# Substitutions in a nanobody against a bacterial ACB domain-containing protein

The target, a bacterial ACB domain-containing protein: MNLDDNFKSAADRATKLPKRPPNDILLQLYALYKQGNEGDVTGDRPGFADFEGRAKFDAWNKIKGKSNDEAKQEYISLVEKLEQEAAG

The starting binder, a 121-residue nanobody: QVQLQESGGGLVQPGGSLRLSCAASGRTTIINARSWFRQAPGKEREFVAVANRLVDRTFYADSVQGRFTVSRDDAKNTVYLQMNSLKPEDTAVYYCAIRLYFNYGGTIDYWGQGTQVTVSA

Modelled complex:
Amino acid sequence: MNLDDNFKSAADRATKLPKRPPNDILLQLYALYKQGNEGDVTGDRPGFADFEGRAKFDAWNKIKGKSNDEAKQEYISLVEKLEQEAAG
Amino acid sequence: QVQLQESGGGLVQPGGSLRLSCAASGRTTIINARSWFRQAPGKEREFVAVANRLVDRTFYADSVQGRFTVSRDDAKNTVYLQMNSLKPEDTAVYYCAIRLYFNYGGTIDYWGQGTQVTVSA
Repeated sequence: MNLDDNFKSAADRATKLPKRPPNDILLQLYALYKQGNEGDVTGDRPGFADFEGRAKFDAWNKIKGKSNDEAKQEYISLVEKLEQEAAG
Repeated sequence: QVQLQESGGGLVQPGGSLRLSCAASGRTTIINARSWFRQAPGKEREFVAVANRLVDRTFYADSVQGRFTVSRDDAKNTVYLQMNSLKPEDTAVYYCAIRLYFNYGGTIDYWGQGTQVTVSA
């Protein structure tokens, strides 16, 4: 399977994890997913009262400059790690 | 797949209280937010309250702030809406709603069937 197929597979499997990852890991998954699909974050940081939007923006902004392919590979690796931890 | 079952609606006098419950079953580990919406006759469905697990915050519509409290019991996969100081304008069908973590578009993934709340003198 090529990188894009593995990335799509990992994204689907992430929705089926048996244990909810910690919130910082969930934000990391979001950031890698967005970077892999869309590249660098664009637009303004969400308004002060939008705590979820700000957390997501900040997580994505942290990895600005990472290539789409690097983000996809890291996403896949993180999902596999989470699957391994759920099995153990 | 998540299935929602609402309960706790009914008829109550102004100033009274009700507690709504929404039990979720199925795969609940990836739920990002558990929300309450309501729809009064002739109006659009409107946001009431949310328990957002990603940021560990609750948020309320201005019209219910200070009167309603959302809480959750993760062990029972249940979200509650405690409604105090009820007013006739709170009369509506109340809907439980769930947004899964991986729905990045912010749309609601699952809706409950609704439970009627009627506040009348």

The site is mostly helical. On the target, Ala14, Thr15, Leu26, Leu27, Leu29, Tyr30 and Tyr33 offer a largely nonpolar surface beside a loop carrying Leu17, Arg20 and Pro21. Another helical stretch presents Phe51 and the charged Glu52 and Lys56. The nanobody meets this site with all three of its binding loops, CDR1, CDR2 and CDR3.

Residues are numbered sequentially along each chain, without an antibody numbering scheme. All structures and binding effects described here come from computation, and none from measurement.

## Candidate 1: Y101W

In CDR3, binder Tyr101 rests against target Leu26 and hydrogen-bonds to the backbone of Leu26 and Tyr30. What does the larger ring of tryptophan do here?

Result: Predicted affinity is about the same, so the starting design stays. Trp101 gives up the hydrogen bonds and touches target Ala14, Leu17, Pro21, Leu26 and Leu29. The wider nonpolar contact may just offset what is lost.

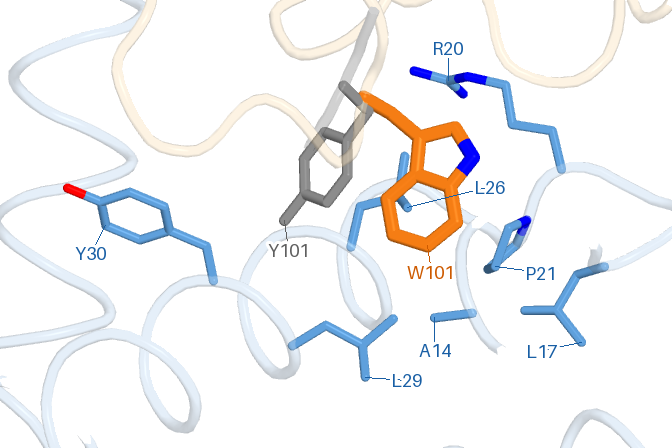
Y101W, with the old side chain gray, the new one orange, and target residues including Leu17, Pro21 and Leu26 blue. Throughout, dashed lines are the polar contacts of just the one model drawn; some don't hold up in repeat predictions, and the text doesn't count them.

## Candidate 2: R53L and R57K

In CDR2, binder Arg53 lies against the similarly charged target Arg20, and its backbone hydrogen-bonds to target Asn23. Binder Arg57 touches target Phe51. How do leucine at 53 and lysine at 57 compare?

Result: Predicted affinity is much higher, and both substitutions are carried forward. Leu53 keeps the backbone bond, and Lys57 still meets Phe51. Relief of the repulsion with Arg20 is a plausible cause, although neither substitution is tested alone.

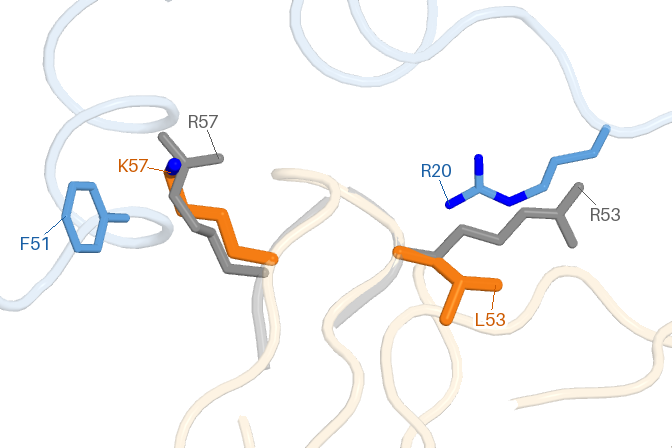
R53L and R57K with target Arg20 and Phe51.

## Candidate 3: Y104F

Binder Tyr104, in CDR3, sits against target Tyr30 and Tyr33. Does it matter if the ring loses its hydroxyl?

Result: Computed binding goes down, and the candidate is set aside. Phe104 touches the same tyrosines, while in CDR1 binder Ile30 loses contact with target Arg20 and Leu26. The contacts at position 104 itself do not explain the drop.

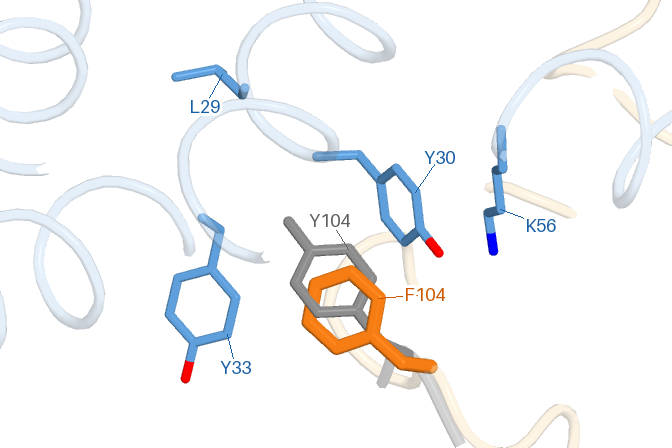
Y104F beside target Tyr30 and Tyr33.

## Candidate 4: N32H

Binder Asn32, in CDR1, hydrogen-bonds to target Glu52. What happens with histidine, another hydrogen-bond donor?

Result: The substitution is expected to reduce affinity sharply. His32 keeps the bond and also leans on Glu52, while binder Ile30 parts from target Leu26. The ring may be too bulky to fit without disturbing its neighbours.

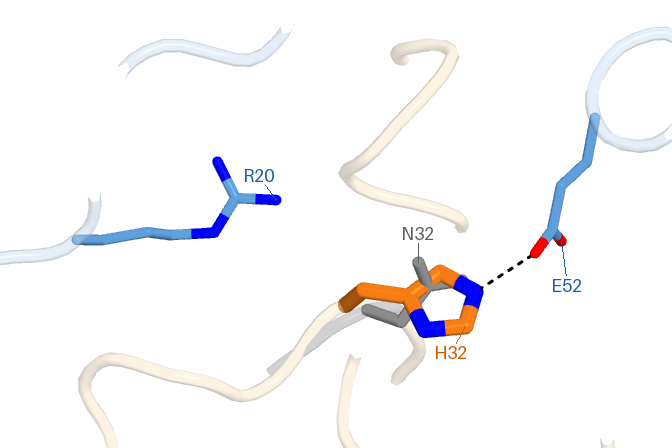
N32H with target Arg20 and Glu52.

## Candidate 5: L54P and Y104F

Binder Leu54, in CDR2, nestles among target Asn23, Leu27, Glu52 and Lys56, with a backbone hydrogen bond to Asn23. Binder Tyr104 meets target Tyr30 and Tyr33. What follows from proline at 54 together with phenylalanine at 104?

Result: Predicted affinity is far lower, and no reliable bound arrangement emerges. Y104F alone costs less, which points toward the proline. It lacks both leucine's reach and a backbone NH, and either could matter.

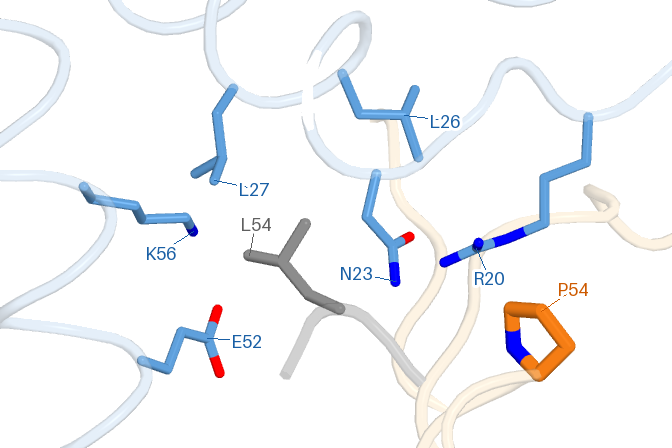
L54P laid onto the earlier design's pose, near target Asn23, Leu27, Glu52 and Lys56.

## Candidate 6: N32E

Binder Asn32 is a neutral hydrogen-bond partner for target Glu52. How does a negatively charged glutamate fare in its place?

Result: Computed binding goes down, so Asn32 stays. Glu32 forms a salt bridge with target Lys56 but also sits close to Glu52. Repulsion and the lost hydrogen bond probably outweigh the new attraction.

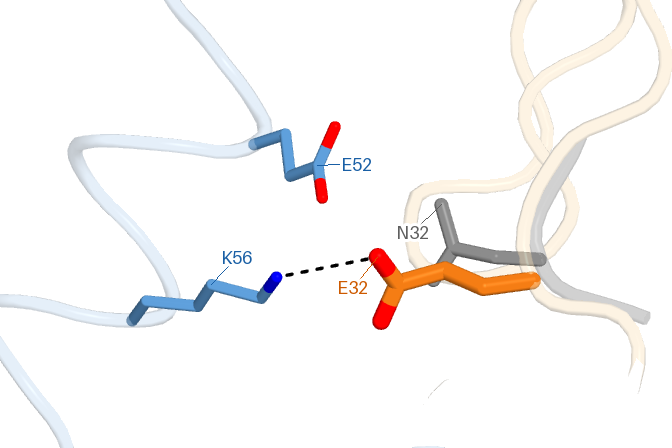
N32E with target Glu52 and Lys56.

## Candidate 7: Y101K

In the best design so far, binder Tyr101 touches target Leu26 and hydrogen-bonds to its backbone. Can a flexible, positive lysine serve here?

Result: Predicted affinity is much lower, and the binder cannot be placed with confidence. Trading an aromatic ring for a charge is probably costly on this nonpolar surface, though there are no dependable contacts to confirm it.

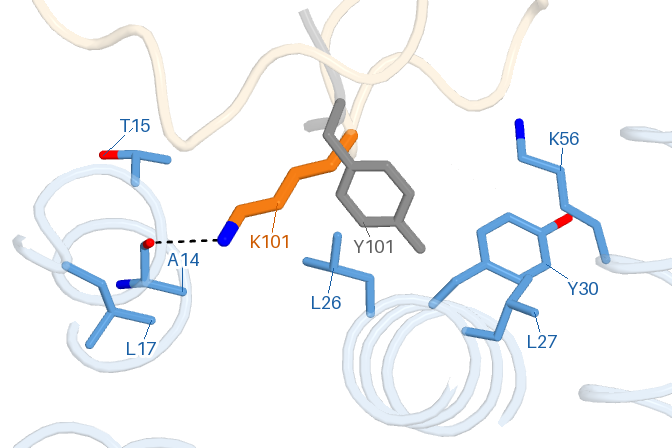
Y101K near target Leu26, Leu27 and Tyr30.

## Candidate 8: V55K

Binder Val55, in CDR2, lies against target Phe51 and Glu52. What does lysine do beside that ring and that acid?

Result: Computed binding goes down steeply, leaving the bound geometry uncertain. The spot may need a compact nonpolar side chain, and a nearby opposite charge is no guarantee of a salt bridge.

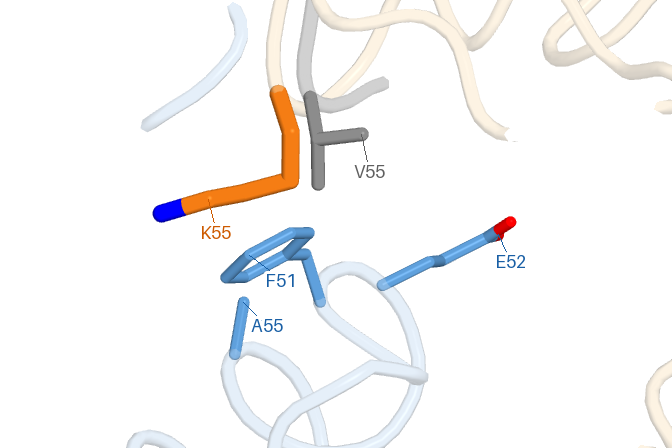
V55K with target Phe51, Glu52 and Ala55.

## Candidate 9: I30M and Y101F

Binder Ile30, in CDR1, contacts target Leu17, Arg20, Pro21 and Leu26, while binder Tyr101 touches Leu26 and bonds to its backbone. What is the effect of methionine at 30 with phenylalanine at 101?

Result: Predicted affinity is essentially unchanged, and the pair is not adopted. Met30 reaches only Arg20 and Pro21, and Phe101 stays against Leu26 without the hydrogen bond. A level outcome for a pair can mean two neutral substitutions or two that cancel.

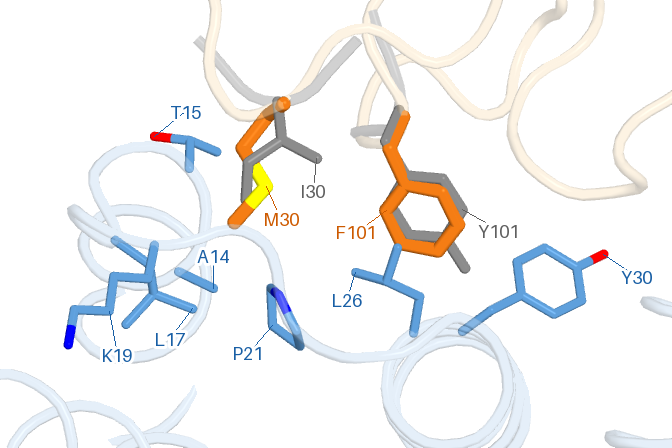
I30M and Y101F near target Leu17, Pro21, Leu26 and Tyr30.

## Candidate 10: I30L and R99S

Binder Ile30 fits against target Leu17, Arg20, Pro21 and Leu26. In CDR3, binder Arg99 forms a salt bridge with target Glu52 but lies near the positive Lys56. How do leucine at 30 and serine at 99 change the balance?

Result: Together they are expected to reduce affinity greatly. Ser99 makes no lasting contact, and Leu30 exchanges Leu17 and Leu26 for target Thr15. The lost salt bridge, the altered packing or both could be responsible.

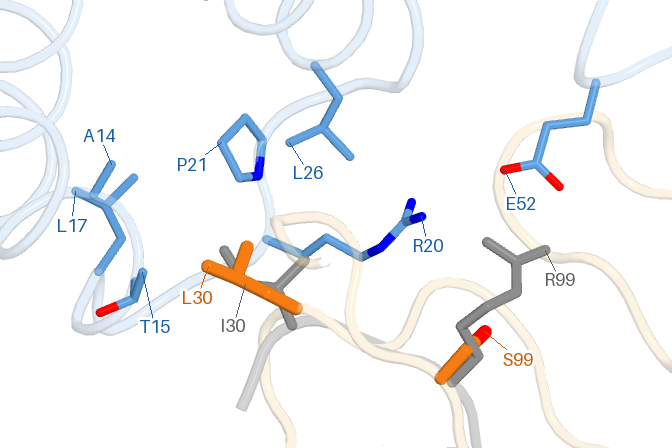
I30L and R99S with target Thr15, Arg20, Pro21 and Glu52.

## Candidate 11: Y101F

Binder Tyr101 still touches target Leu26 and bonds to its backbone. What does phenylalanine do on its own?

Result: Computed binding goes up, and Y101F joins the best design so far. Phe101 loses the hydrogen bond but contacts both Leu26 and target Tyr30. Burying the hydroxyl may have cost more than its bond repaid. The comparison also suggests that I30M cancels this gain in candidate 9.

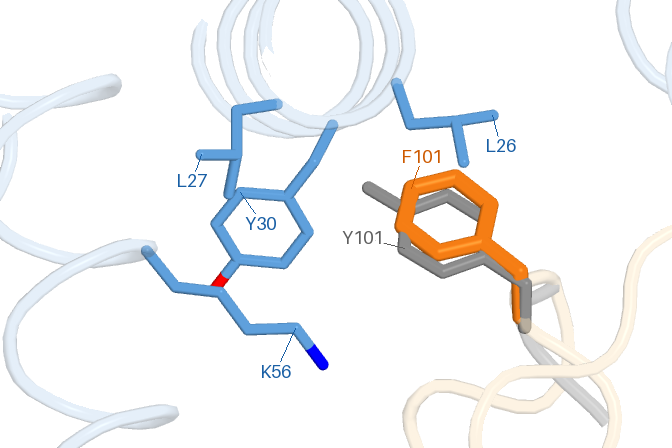
Y101F beside target Leu26, Leu27 and Tyr30.

## Candidate 12: L54M

Binder Leu54 is surrounded by target Asn23, Leu26, Leu27, Glu52 and Lys56. How does methionine, similar in size but unbranched, suit this space?

Result: Predicted affinity is far lower. Met54 retains the backbone bond to Asn23 but no longer packs against Asn23 or Lys56. As the proline candidate also suggests, leucine's particular shape seems to matter.

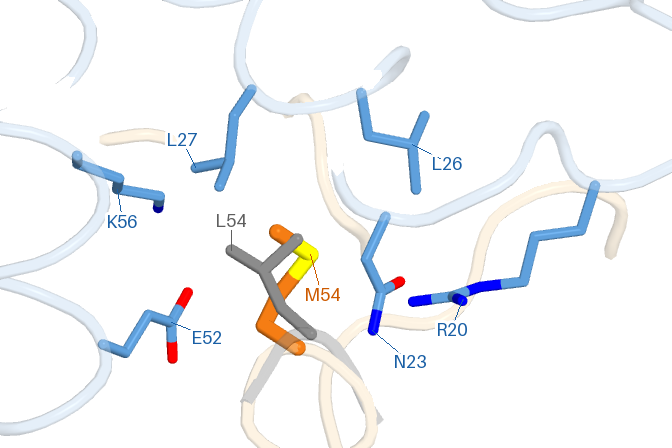
L54M among target Asn23, Leu26, Leu27, Glu52 and Lys56.

## Candidate 13: R27Y and I31Q

In CDR1, binder Arg27 now only grazes target Lys16, and the backbone of binder Ile31 hydrogen-bonds to target Arg20. What comes of tyrosine at 27 and glutamine at 31?

Result: Computed binding goes down by a wide margin. Tyr27 gains a hydrogen bond to the Lys16 backbone and Gln31 keeps the bond to Arg20, so the contacts leave this loss unexplained.

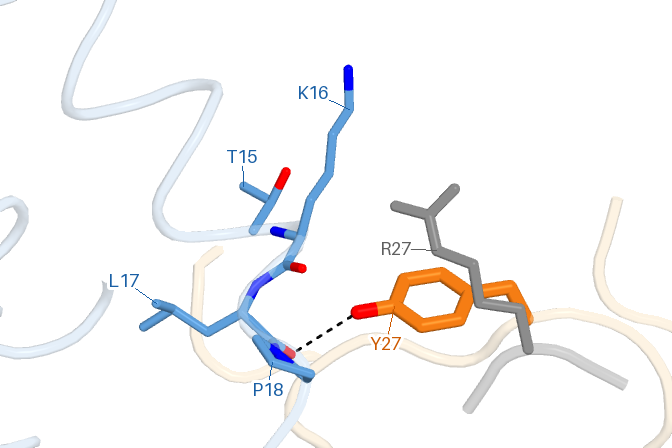
R27Y near target Thr15, Lys16, Leu17 and Pro18.

## Candidate 14: T29H and F102Y

Binder Thr29, in CDR1, brushes target Thr15, while binder Phe102, in CDR3, rests on target Ala14 and Thr15. What happens with histidine at 29 and tyrosine at 102?

Result: This pair is expected to reduce affinity strongly. His29 bonds to the backbone of target Leu17 and Pro18 and touches Pro18 and Lys19, while Tyr102 loses Ala14. Among other shifts, binder Ile30 leaves target Leu26, and binder Asn32 switches from target Glu52 to Arg20. The new contacts may displace more useful ones, but the two substitutions cannot be judged separately.

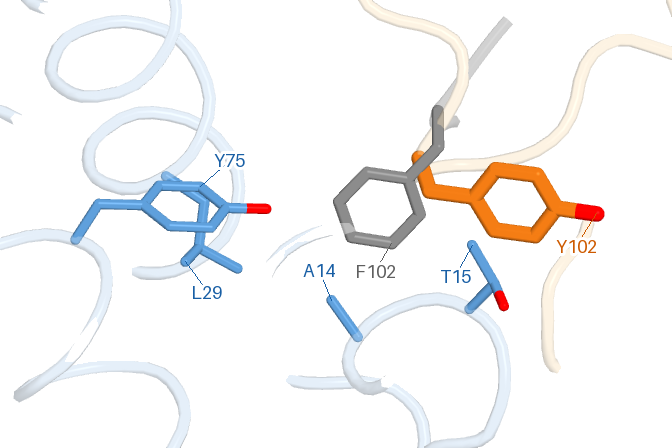
F102Y with target Ala14, Thr15, Leu29 and Tyr75.

## Candidate 15: T29S and Y104F

Binder Thr29 makes only glancing contact with target Thr15, and binder Tyr104 lies against target Tyr30 and Tyr33. What happens with serine at 29 and phenylalanine at 104?

Result: Predicted affinity is higher, and both substitutions are kept. Ser29 hydrogen-bonds to the Thr15 backbone, Phe104 holds both tyrosines, and binder Leu53 gains contact with target Arg20. The serine's bond may help, since Y104F alone lowers computed binding in candidate 3. However, Y101F has entered in between, so the credit remains uncertain.

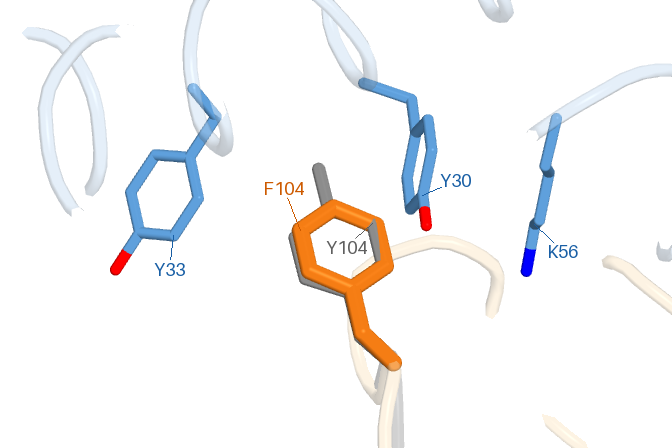
Y104F with target Tyr30, Tyr33 and Lys56.

## Candidate 16: F102Q

Binder Phe102 covers target Ala14 and Thr15. How does the polar amide of glutamine compare with that ring?

Result: Computed binding goes down markedly. Gln102 keeps Thr15 and hydrogen-bonds to target Tyr75, but loses Ala14. The new bond apparently cannot replace the nonpolar packing of the ring.

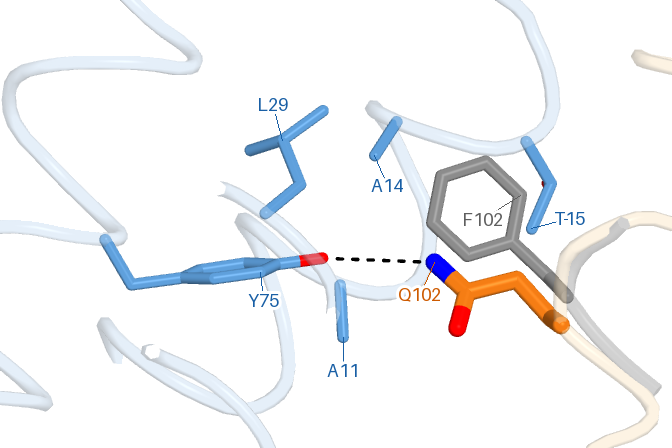
F102Q near target Ala14, Thr15 and Tyr75.

## Candidate 17: I30T

Binder Ile30 sits among target Leu17, Arg20, Pro21 and Leu26. What does threonine, similarly branched but smaller and polar, do there?

Result: Predicted affinity is much lower. Thr30 loses those contacts and only skims target Ala14 and Thr15, while binder Ser29 moves its hydrogen bond from Thr15 to Leu17. Isoleucine probably fills this hollow in a way that the other side chains tried do not.

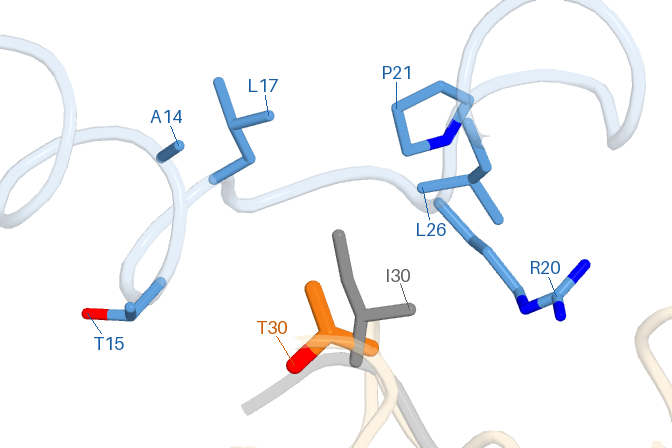
I30T with target Leu17, Arg20, Pro21 and Leu26.

## Candidate 18: D56N and F104I

Binder Asp56, in CDR2, scarcely reaches target Asn23, and binder Phe104 lies against target Tyr30 and Tyr33. What is the effect of a neutral asparagine at 56 with isoleucine at 104?

Result: The pair is expected to reduce affinity and is not kept. Asn56 remains peripheral, Ile104 retains only a faint contact with Tyr30, and binder Leu53 loses target Arg20. Loss of the aromatic ring is the likelier cause, though it is not isolated.

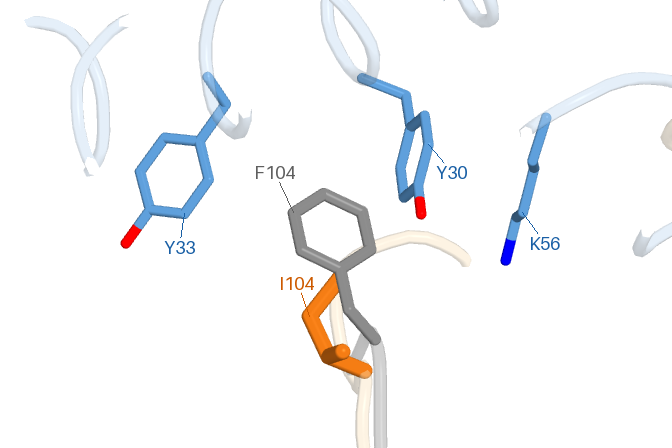
F104I beside target Tyr30 and Tyr33.

## The final design: T29S, R53L, R57K, Y101F and Y104F

Candidate 15 is the best design overall. Its predicted affinity is far higher than that of the starting nanobody, and its interface is modelled with confidence.

Its sequence: QVQLQESGGGLVQPGGSLRLSCAASGRTSIINARSWFRQAPGKEREFVAVANLLVDKTFYADSVQGRFTVSRDDAKNTVYLQMNSLKPEDTAVYYCAIRLFFNFGGTIDYWGQGTQVTVSA

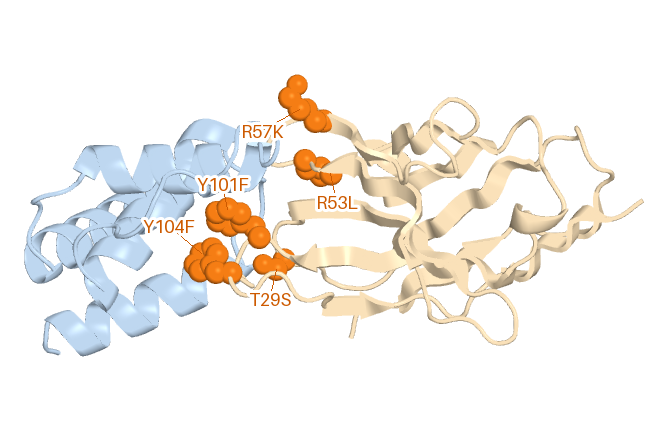
The whole final complex, with the target pale blue, the binder pale orange and the side chains that differ from the start as orange spheres.

## What this target wants from a binder

The predictions favor closely fitted nonpolar side chains at binder positions 30 and 54. Isoleucine at 30 spans target Leu17, Arg20, Pro21 and Leu26, and leucine at 54 sits among target Asn23, Leu26, Leu27, Glu52 and Lys56. Even methionine appears to be a poor substitute at either position.

In CDR3, they favor aromatic rings: binder Phe101 against target Leu26, Phe102 against target Ala14 and Thr15, and Phe104 against target Tyr30 and Tyr33. Phenylalanine's advantage over tyrosine is isolated only at 101. At 104, it is favored only alongside Ser29, which bonds to the target backbone, in a design already carrying Phe101.

Around target Glu52, the preferred design keeps hydrogen bonds from binder Asn32 and Asn52 and a salt bridge from binder Arg99. Binder Val55, Lys57 and Phe59 gather around target Phe51, and an uncharged binder Leu53 faces target Arg20.

The predictions argue against lysine at binder positions 55 and 101, histidine or glutamate at 32, polar replacements at 30 and 102, and probably proline at 54 or a positive charge at 53. They generally favor preserving the existing packing over adding a hydrogen bond that disturbs it.